# Side-chain choices in a minibinder against a TetR family regulator

The target was a TetR family transcriptional regulator from Actinomycetes.

Target sequence: MPTTREDGRKPRLSRERVLAAAVEIADRDGIEALTIRALADHVGTKPMSIYHHVAGKEVLLDGMVDIVFSEIEKPPVELEWRDALRVRCRSAREVLARHQWSVPLLESRHHPGPELLAHHEAVLATLDRAGMPLPLVAHAYAVLDSFVYGFAMQEANLAVQSGEADAELAEEIAAAFDPGAYPMMTRFAMEHAMRPDFNFGDSFDYGLDLLLDGLARALREEGA

Starting minibinder sequence: KISLLDGLSTKNMVEFKKEYNGIDFSKEDLHVDEDGDVVVSDKAKEILEKFLKDFAEYAEENA

Co-folded model of the target and the binder:
Amino acid sequence: MPTTREDGRKPRLSRERVLAAAVEIADRDGIEALTIRALADHVGTKPMSIYHHVAGKEVLLDGMVDIVFSEIEKPPVELEWRDALRVRCRSAREVLARHQWSVPLLESRHHPGPELLAHHEAVLATLDRAGMPLPLVAHAYAVLDSFVYGFAMQEANLAVQSGEADAELAEEIAAAFDPGAYPMMTRFAMEHAMRPDFNFGDSFDYGLDLLLDGLARALREEGA
Amino acid sequence: KISLLDGLSTKNMVEFKKEYNGIDFSKEDLHVDEDGDVVVSDKAKEILEKFLKDFAEYAEENA
Repeated sequence: MPTTREDGRKPRLSRERVLAAAVEIADRDGIEALTIRALADHVGTKPMSIYHHVAGKEVLLDGMVDIVFSEIEKPPVELEWRDALRVRCRSAREVLARHQWSVPLLESRHHPGPELLAHHEAVLATLDRAGMPLPLVAHAYAVLDSFVYGFAMQEANLAVQSGEADAELAEEIAAAFDPGAYPMMTRFAMEHAMRPDFNFGDSFDYGLDLLLDGLARALREEGA
Repeated sequence: KISLLDGLSTKNMVEFKKEYNGIDFSKEDLHVDEDGDVVVSDKAKEILEKFLKDFAEYAEENA
């Protein structure tokens, strides 16, 4: 249903609308552009009205992170646990790529929202349903999330590298590089990394499959 | 801050690589010999240096 009144008046301000606007600003202009004034201007209200819906910056950030988690697909309950986790982990990577500002914030939340909690519950339930004893569930959860969040952090860093910083790096490398001293780096660069079909992102599915296969092996050994 | 290997996957580098035509070397220029040592010819070194210079110019123009 339409969220905007037909008579041209702005919709009433709500916590949901404030949080959605904050996410839009962060997605468009980065997290540093998100201020109470920018948010107020975006929704067409006064800064004090924003405070009535979110009591401070940390509450705002908690809510924004919870929206990010709401977009991540939970492991489908009808799939085998490896396929279910593959769906979830690929979704997490894609969602974090759209909300790159969120990646550093995920590990600093002290007040998790309901979407974050429900998502983590679903992942743990999937691992438990696979037959993993709780010590293995703990390892699997830690390893999978460390991989996904670490990969997303690196992708975010690569996406925001400026042309000036790229040029400076290239000049520094060219001035300092001695292929005779670094033959394997030279070989890697020239045979693979310089090619148009090489990308850091291509290693996500490769790494995820290694982790899921390793967890499957660990599960079999628990049964032995 | 990013490393050299990561620098070959930045947004600008990915776009630059799509149409770059200066990578013209053979196995004689870059290979692993019978002792397991990597051999890098003067031609291969020049290709790498030119690639980095051309990329620096591209990146500066798109800064």

All structures and binding effects described here were computed, and none was measured in an experiment.

## Binder helices 1 and 3

The first step, E49→K in binder helix 3, left predicted affinity essentially unchanged. Neither glutamate nor lysine made a lasting contact with the target, which probably explains why reversing the charge mattered so little. The starting design remained the running best.

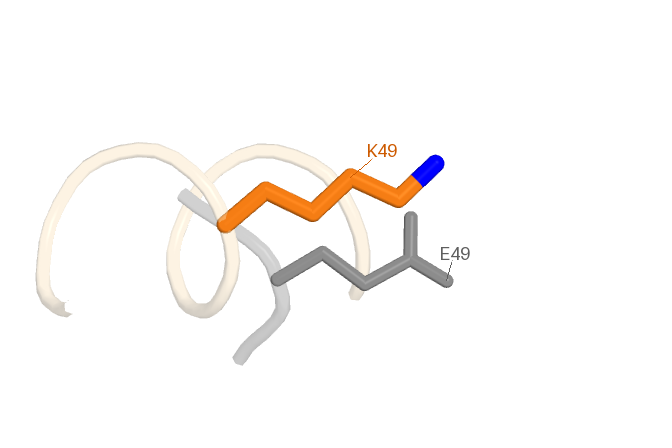
E49→K, with the old side chain gray and the new one orange; target residues, blue in close-ups, are too distant to appear here. In every panel, a dashed line is a polar contact in that particular model; the text goes by what most predictions agree on, which may be fewer bonds.

The replacement S9→A in helix 1 was predicted to be tolerated, without a gain, and was not kept. Serine had rested against target F200 and hydrogen-bonded to its backbone. Alanine, which has no hydroxyl, lay against target L158 instead. A new contact between binder L4 and target F177 may have helped offset the lost bond.

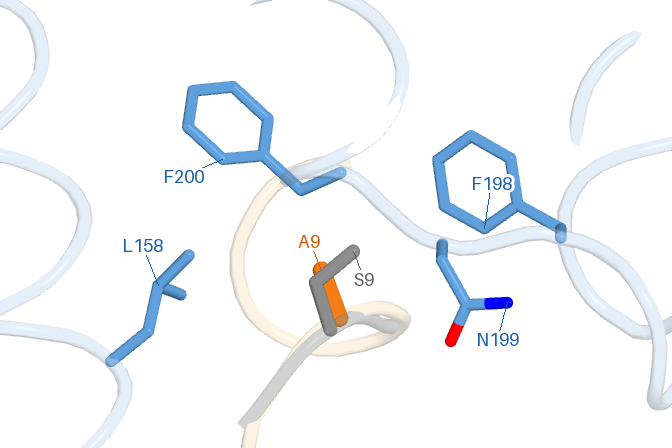
S9→A, shown with target L158, F198, N199 and F200.

With A56→I in helix 3, the design scored level with the running best, so alanine stayed. The larger side chain kept target E171 as a neighbour and exchanged A167 for A170, while binder L52 lost touch with target I173. The added bulk seemed only to redistribute the packing.

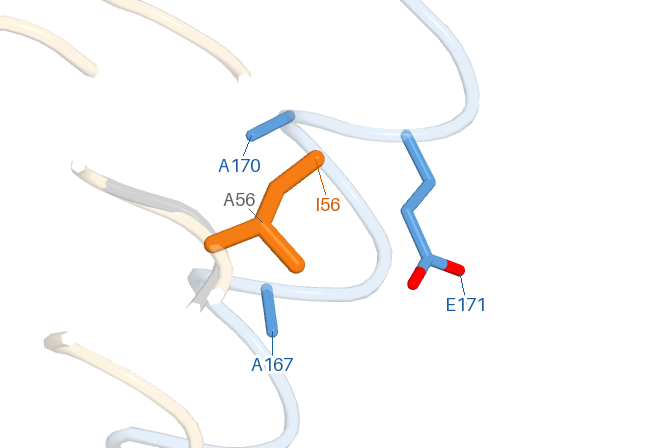
A56→I beside target A167, A170 and E171.

The neighbouring replacement F55→K decreased predicted affinity and was discarded. Phenylalanine had lain against target D166 and A170. The lysine variant could not be placed reliably on the target, so its contacts were unknown. A flexible, charged chain was plausibly a poor substitute for a flat ring covering a helix surface.

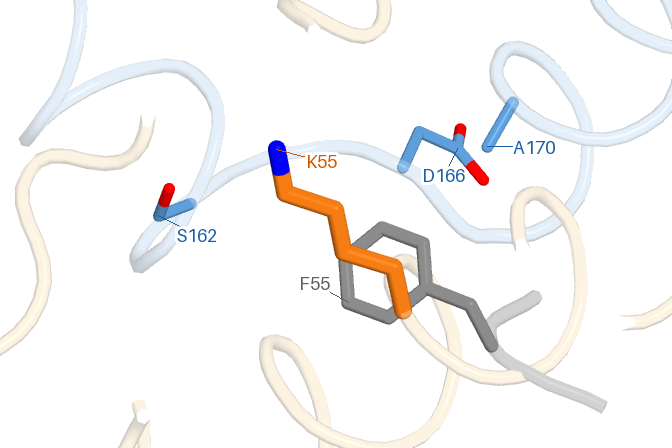
F55→K, with target S162, D166 and A170.

The L48→F variant was predicted to bind more tightly and became the running best. From helix 3, leucine had contacted target F177, M190 and M194. Phenylalanine retained these partners and also reached I173 and A189. The larger ring probably filled this hydrophobic patch more completely, and the gain came even though binder S9 lost its hold on target F200.

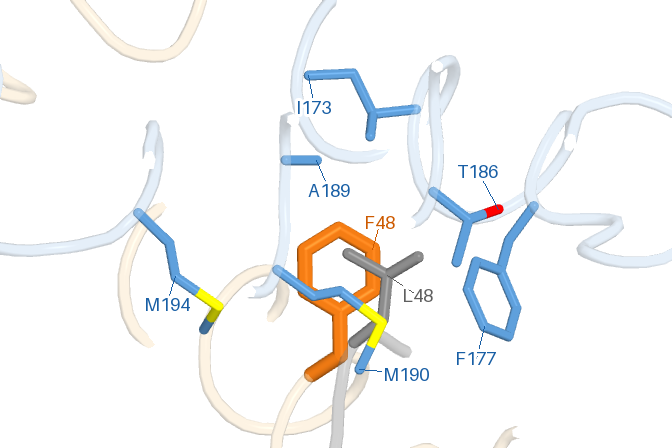
L48→F among target I173, F177, A189, M190 and M194.

## Binder loops and the end of helix 3

T10→Y, in the loop after helix 1, made no appreciable difference to predicted affinity and was not retained. Threonine had touched target Q161 and hydrogen-bonded to D166. Tyrosine instead met target L158, N199 and F200, with hydrogen bonds to the backbone of F200 and G201. The binder also shifted on the target, apparently trading one arrangement for another of similar worth.

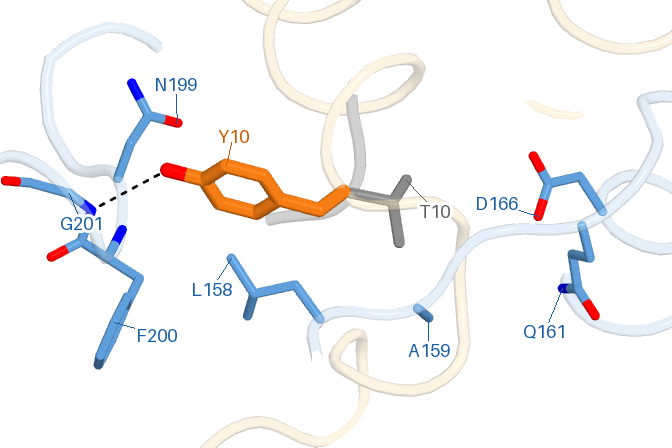
T10→Y, with target L158, Q161, D166, N199, F200 and G201.

Predicted affinity increased with E60→R, which was carried forward alongside F48. Near the end of helix 3, glutamate had simply rested on target A167. Arginine preserved that contact and formed salt bridges with target E164 and E171. The likely reason for the gain was charge complementarity: a long, positive side chain now faced an acidic stretch that could have repelled glutamate.

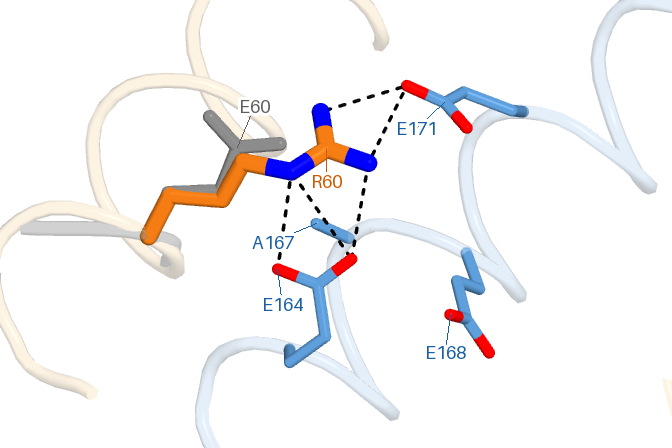
E60→R near target E164, A167, E168 and E171.

The loop replacement I23→L was predicted to be advantageous and joined the running best. Isoleucine had contacted target M194. Leucine touched both M194 and R195, and its backbone hydrogen-bonded to R195. Elsewhere, binder S9 regained its bond to target F200. Since the two side chains are the same size, moving the branch point away from the backbone may have let the loop settle more comfortably.

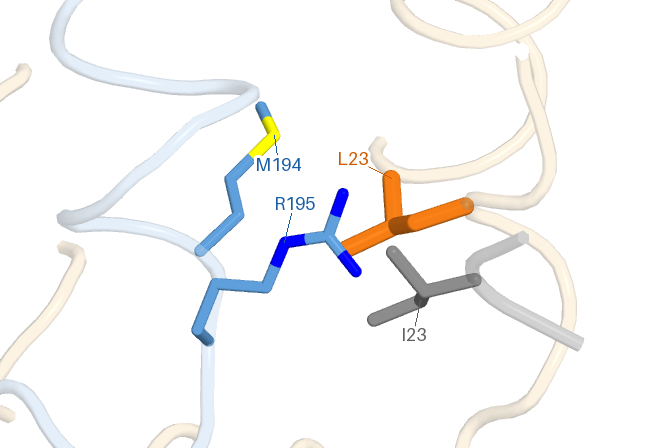
I23→L beside target M194 and R195.

## Helical contacts around the target's methionines

The A44→L variant was predicted to bind more weakly, and alanine was kept. Both residues contacted target M190 from helix 3, so the larger side chain found no new partner. Meanwhile, binder L8 lost target M194 and binder S9 lost target F200, although other contacts formed. Leucine may have crowded a site where a methyl group was enough.

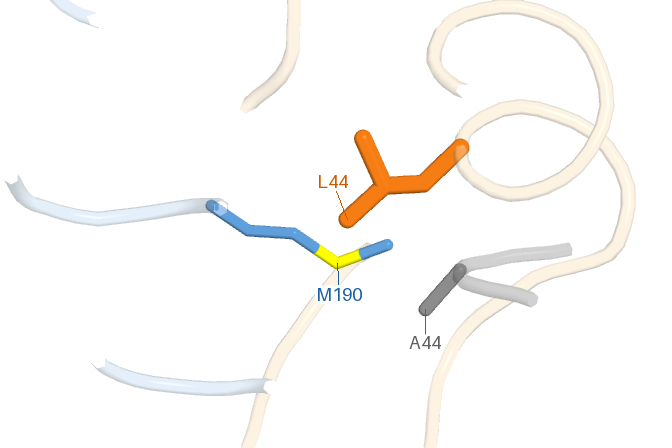
A44→L next to target M190.

The next step combined I47→M with R60→H, scored far below the running best and was dropped. Isoleucine had leaned on target M190, whereas methionine found no stable partner. Histidine still touched target A167 but, being shorter and mostly uncharged, lacked arginine's salt bridges to E164 and E171. Either loss could have mattered, and their shares could not be separated.

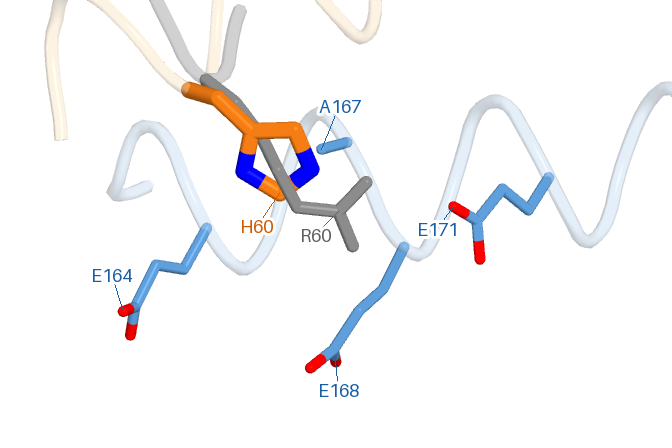
R60→H, with target E164, A167, E168 and E171.

F51→A in helix 3 was predicted to be damaging and was set aside. The ring had pressed against target M194, which alanine hardly reached. Binder A44 also lost target M190, and binder F48 lost target I173. This suggested that F51 both covered a methionine and supported the packing of its neighbours.

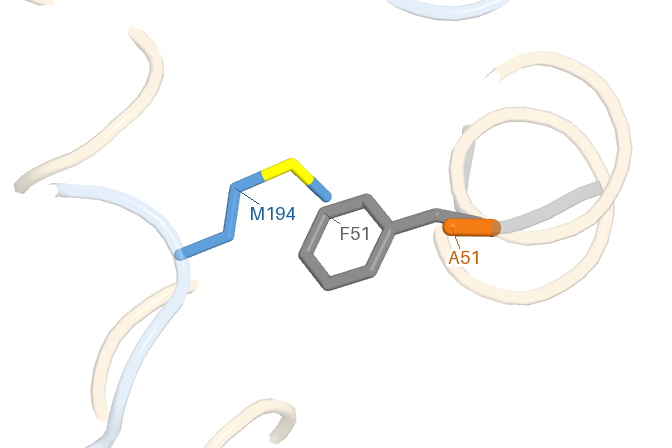
F51→A next to target M194.

In helix 1, L5→F left predicted affinity about where it was, and leucine stayed. Leucine had contacted target F188, and phenylalanine added M185. The contacts did not explain why this wider reach brought no benefit when the same replacement had helped at binder position 48.

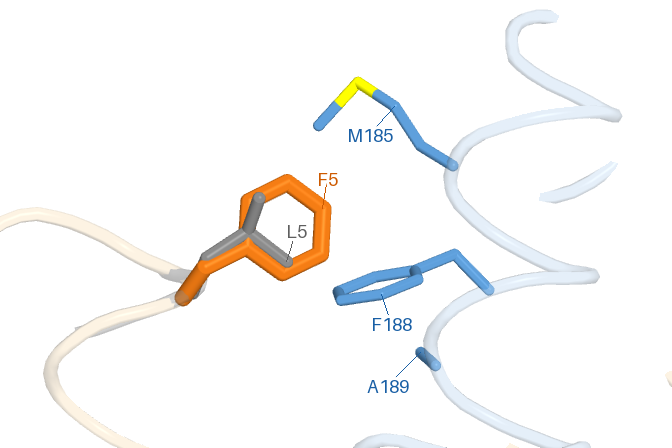
L5→F, with target M185, F188 and A189.

## The loop at binder position 25 and the middle of helix 3

Together, F25→Y and E49→K increased predicted affinity, and both entered the running best. Phenylalanine had rested on target M190. Tyrosine kept that contact and added hydrogen bonds to target E191, R195 and the backbone of M190. Binder position 49 only grazed the target before and after. Because E49→K alone had been neutral, albeit in the starting design, tyrosine was the likelier source of the gain, its hydroxyl suiting the polar rim of the methionine patch.

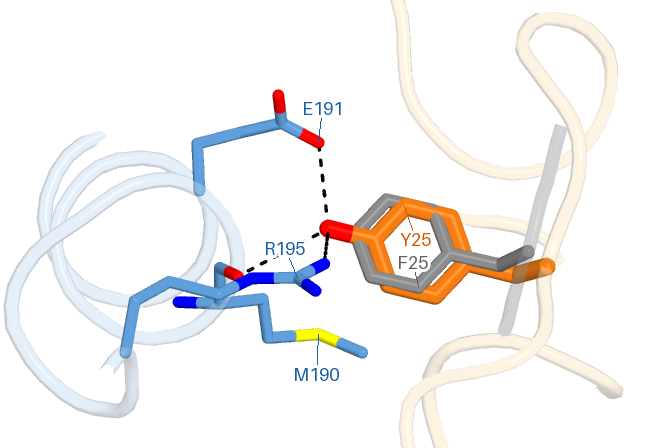
F25→Y among target M190, E191 and R195.

K49→Y was predicted to be neutral, so lysine remained. Where lysine had only brushed the surface, tyrosine lay against target A174 and P179 and hydrogen-bonded to the backbone of F177. However, binder K53 lost target A174, and binder Y25 no longer packed against target E191. These gains and losses may have cancelled.

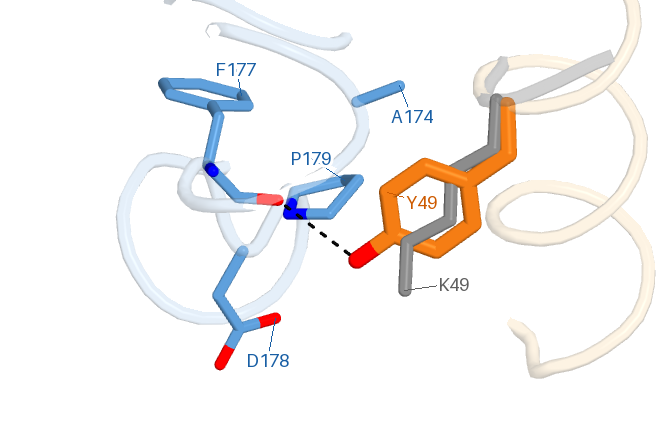
K49→Y near target A174, F177, D178 and P179.

Predicted affinity decreased sharply with Y25→H, which was rejected. No dependable binding arrangement emerged for the variant, so its contacts could not be read. Although histidine is also aromatic and polar, it may have been too short to reach tyrosine's hydrogen-bond partners and less suited than either tyrosine or phenylalanine to covering target M190.

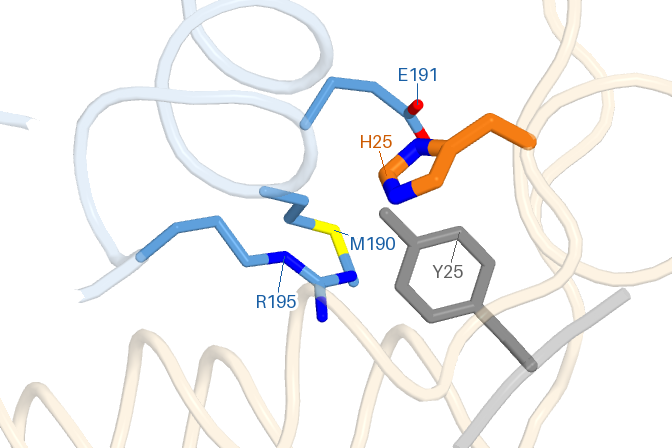
Y25→H laid onto the earlier design's pose, with target M190, E191 and R195.

The F48→I variant was predicted to bind far more weakly, and phenylalanine was retained. Isoleucine kept target P179 and M190 and picked up T186, but gave up I173, F177 and M194. Binder Y25 also lost its hydrogen bonds to target E191 and R195. Together with the earlier leucine, this suggested that hydrophobicity alone was insufficient and that the site favored the span of a ring.

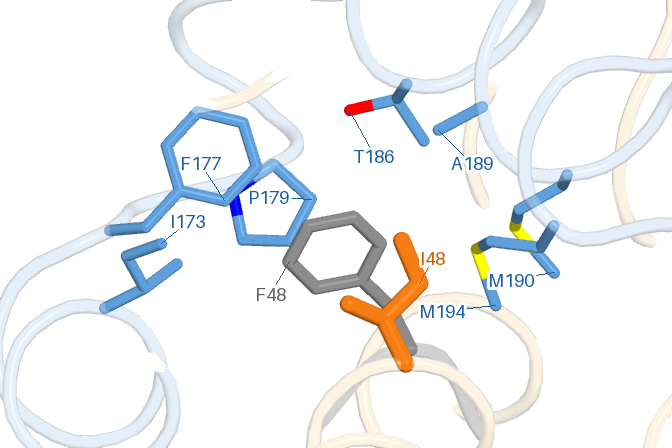
F48→I among target I173, F177, P179, T186, M190 and M194.

K53→I in helix 3 scored about the same as the running best and was not adopted. Both side chains touched target A174. The hydrocarbon portion of lysine presumably served this small contact as well as isoleucine did.

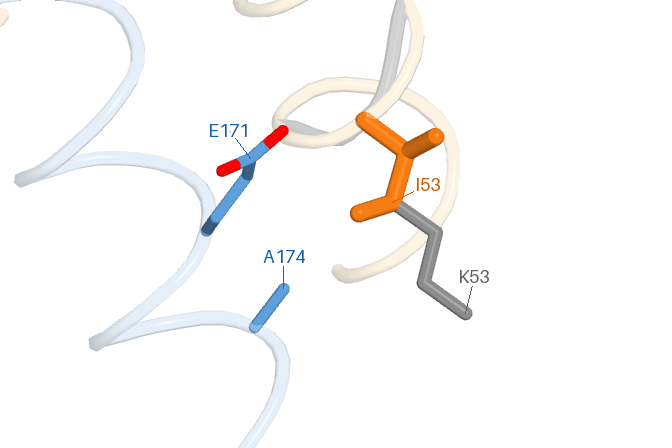
K53→I beside target E171 and A174.

## What the target wants from a binder

The best design overall carried I23→L, F25→Y, L48→F, E49→K and E60→R. It was predicted to bind far more tightly than the starting design, and its interface was modelled with confidence.

Final minibinder sequence: KISLLDGLSTKNMVEFKKEYNGLDYSKEDLHVDEDGDVVVSDKAKEIFKKFLKDFAEYARENA

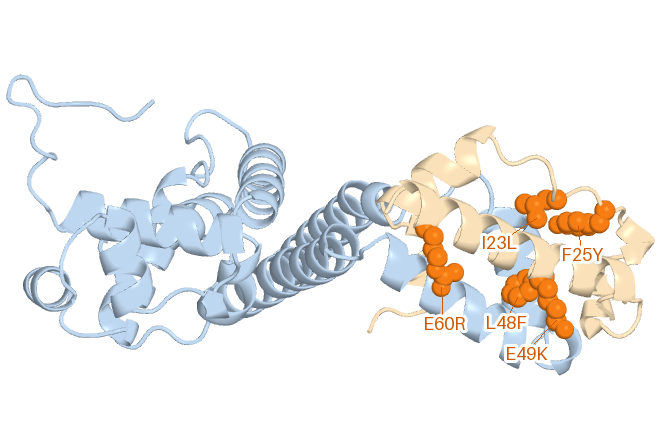
The final complex, with the target pale blue, the binder pale orange and the side chains that differ from the start as orange spheres.

The predictions favored close hydrophobic coverage of target I173, F177, M190 and M194. On the binder, this meant phenylalanine at 48 and 51, a small alanine at 44 and leucine in preference to isoleucine at 23. Around that patch, they favored side chains matched to their surroundings: tyrosine at 25 to hydrogen-bond with target E191 and R195, phenylalanine at 55 to lie on the target helix near D166, and arginine at 60 to pair with target E164 and E171.

They disfavored smaller side chains at binder positions 48 and 51, leucine at 44, histidine at 25, lysine at 55, and the combination of methionine at 47 with histidine at 60. The replacements tried at 5, 9, 10, 49, 53 and 56 made little difference on their own, even when they formed new contacts. A new contact was therefore best judged together with what the rest of the modelled interface gave up.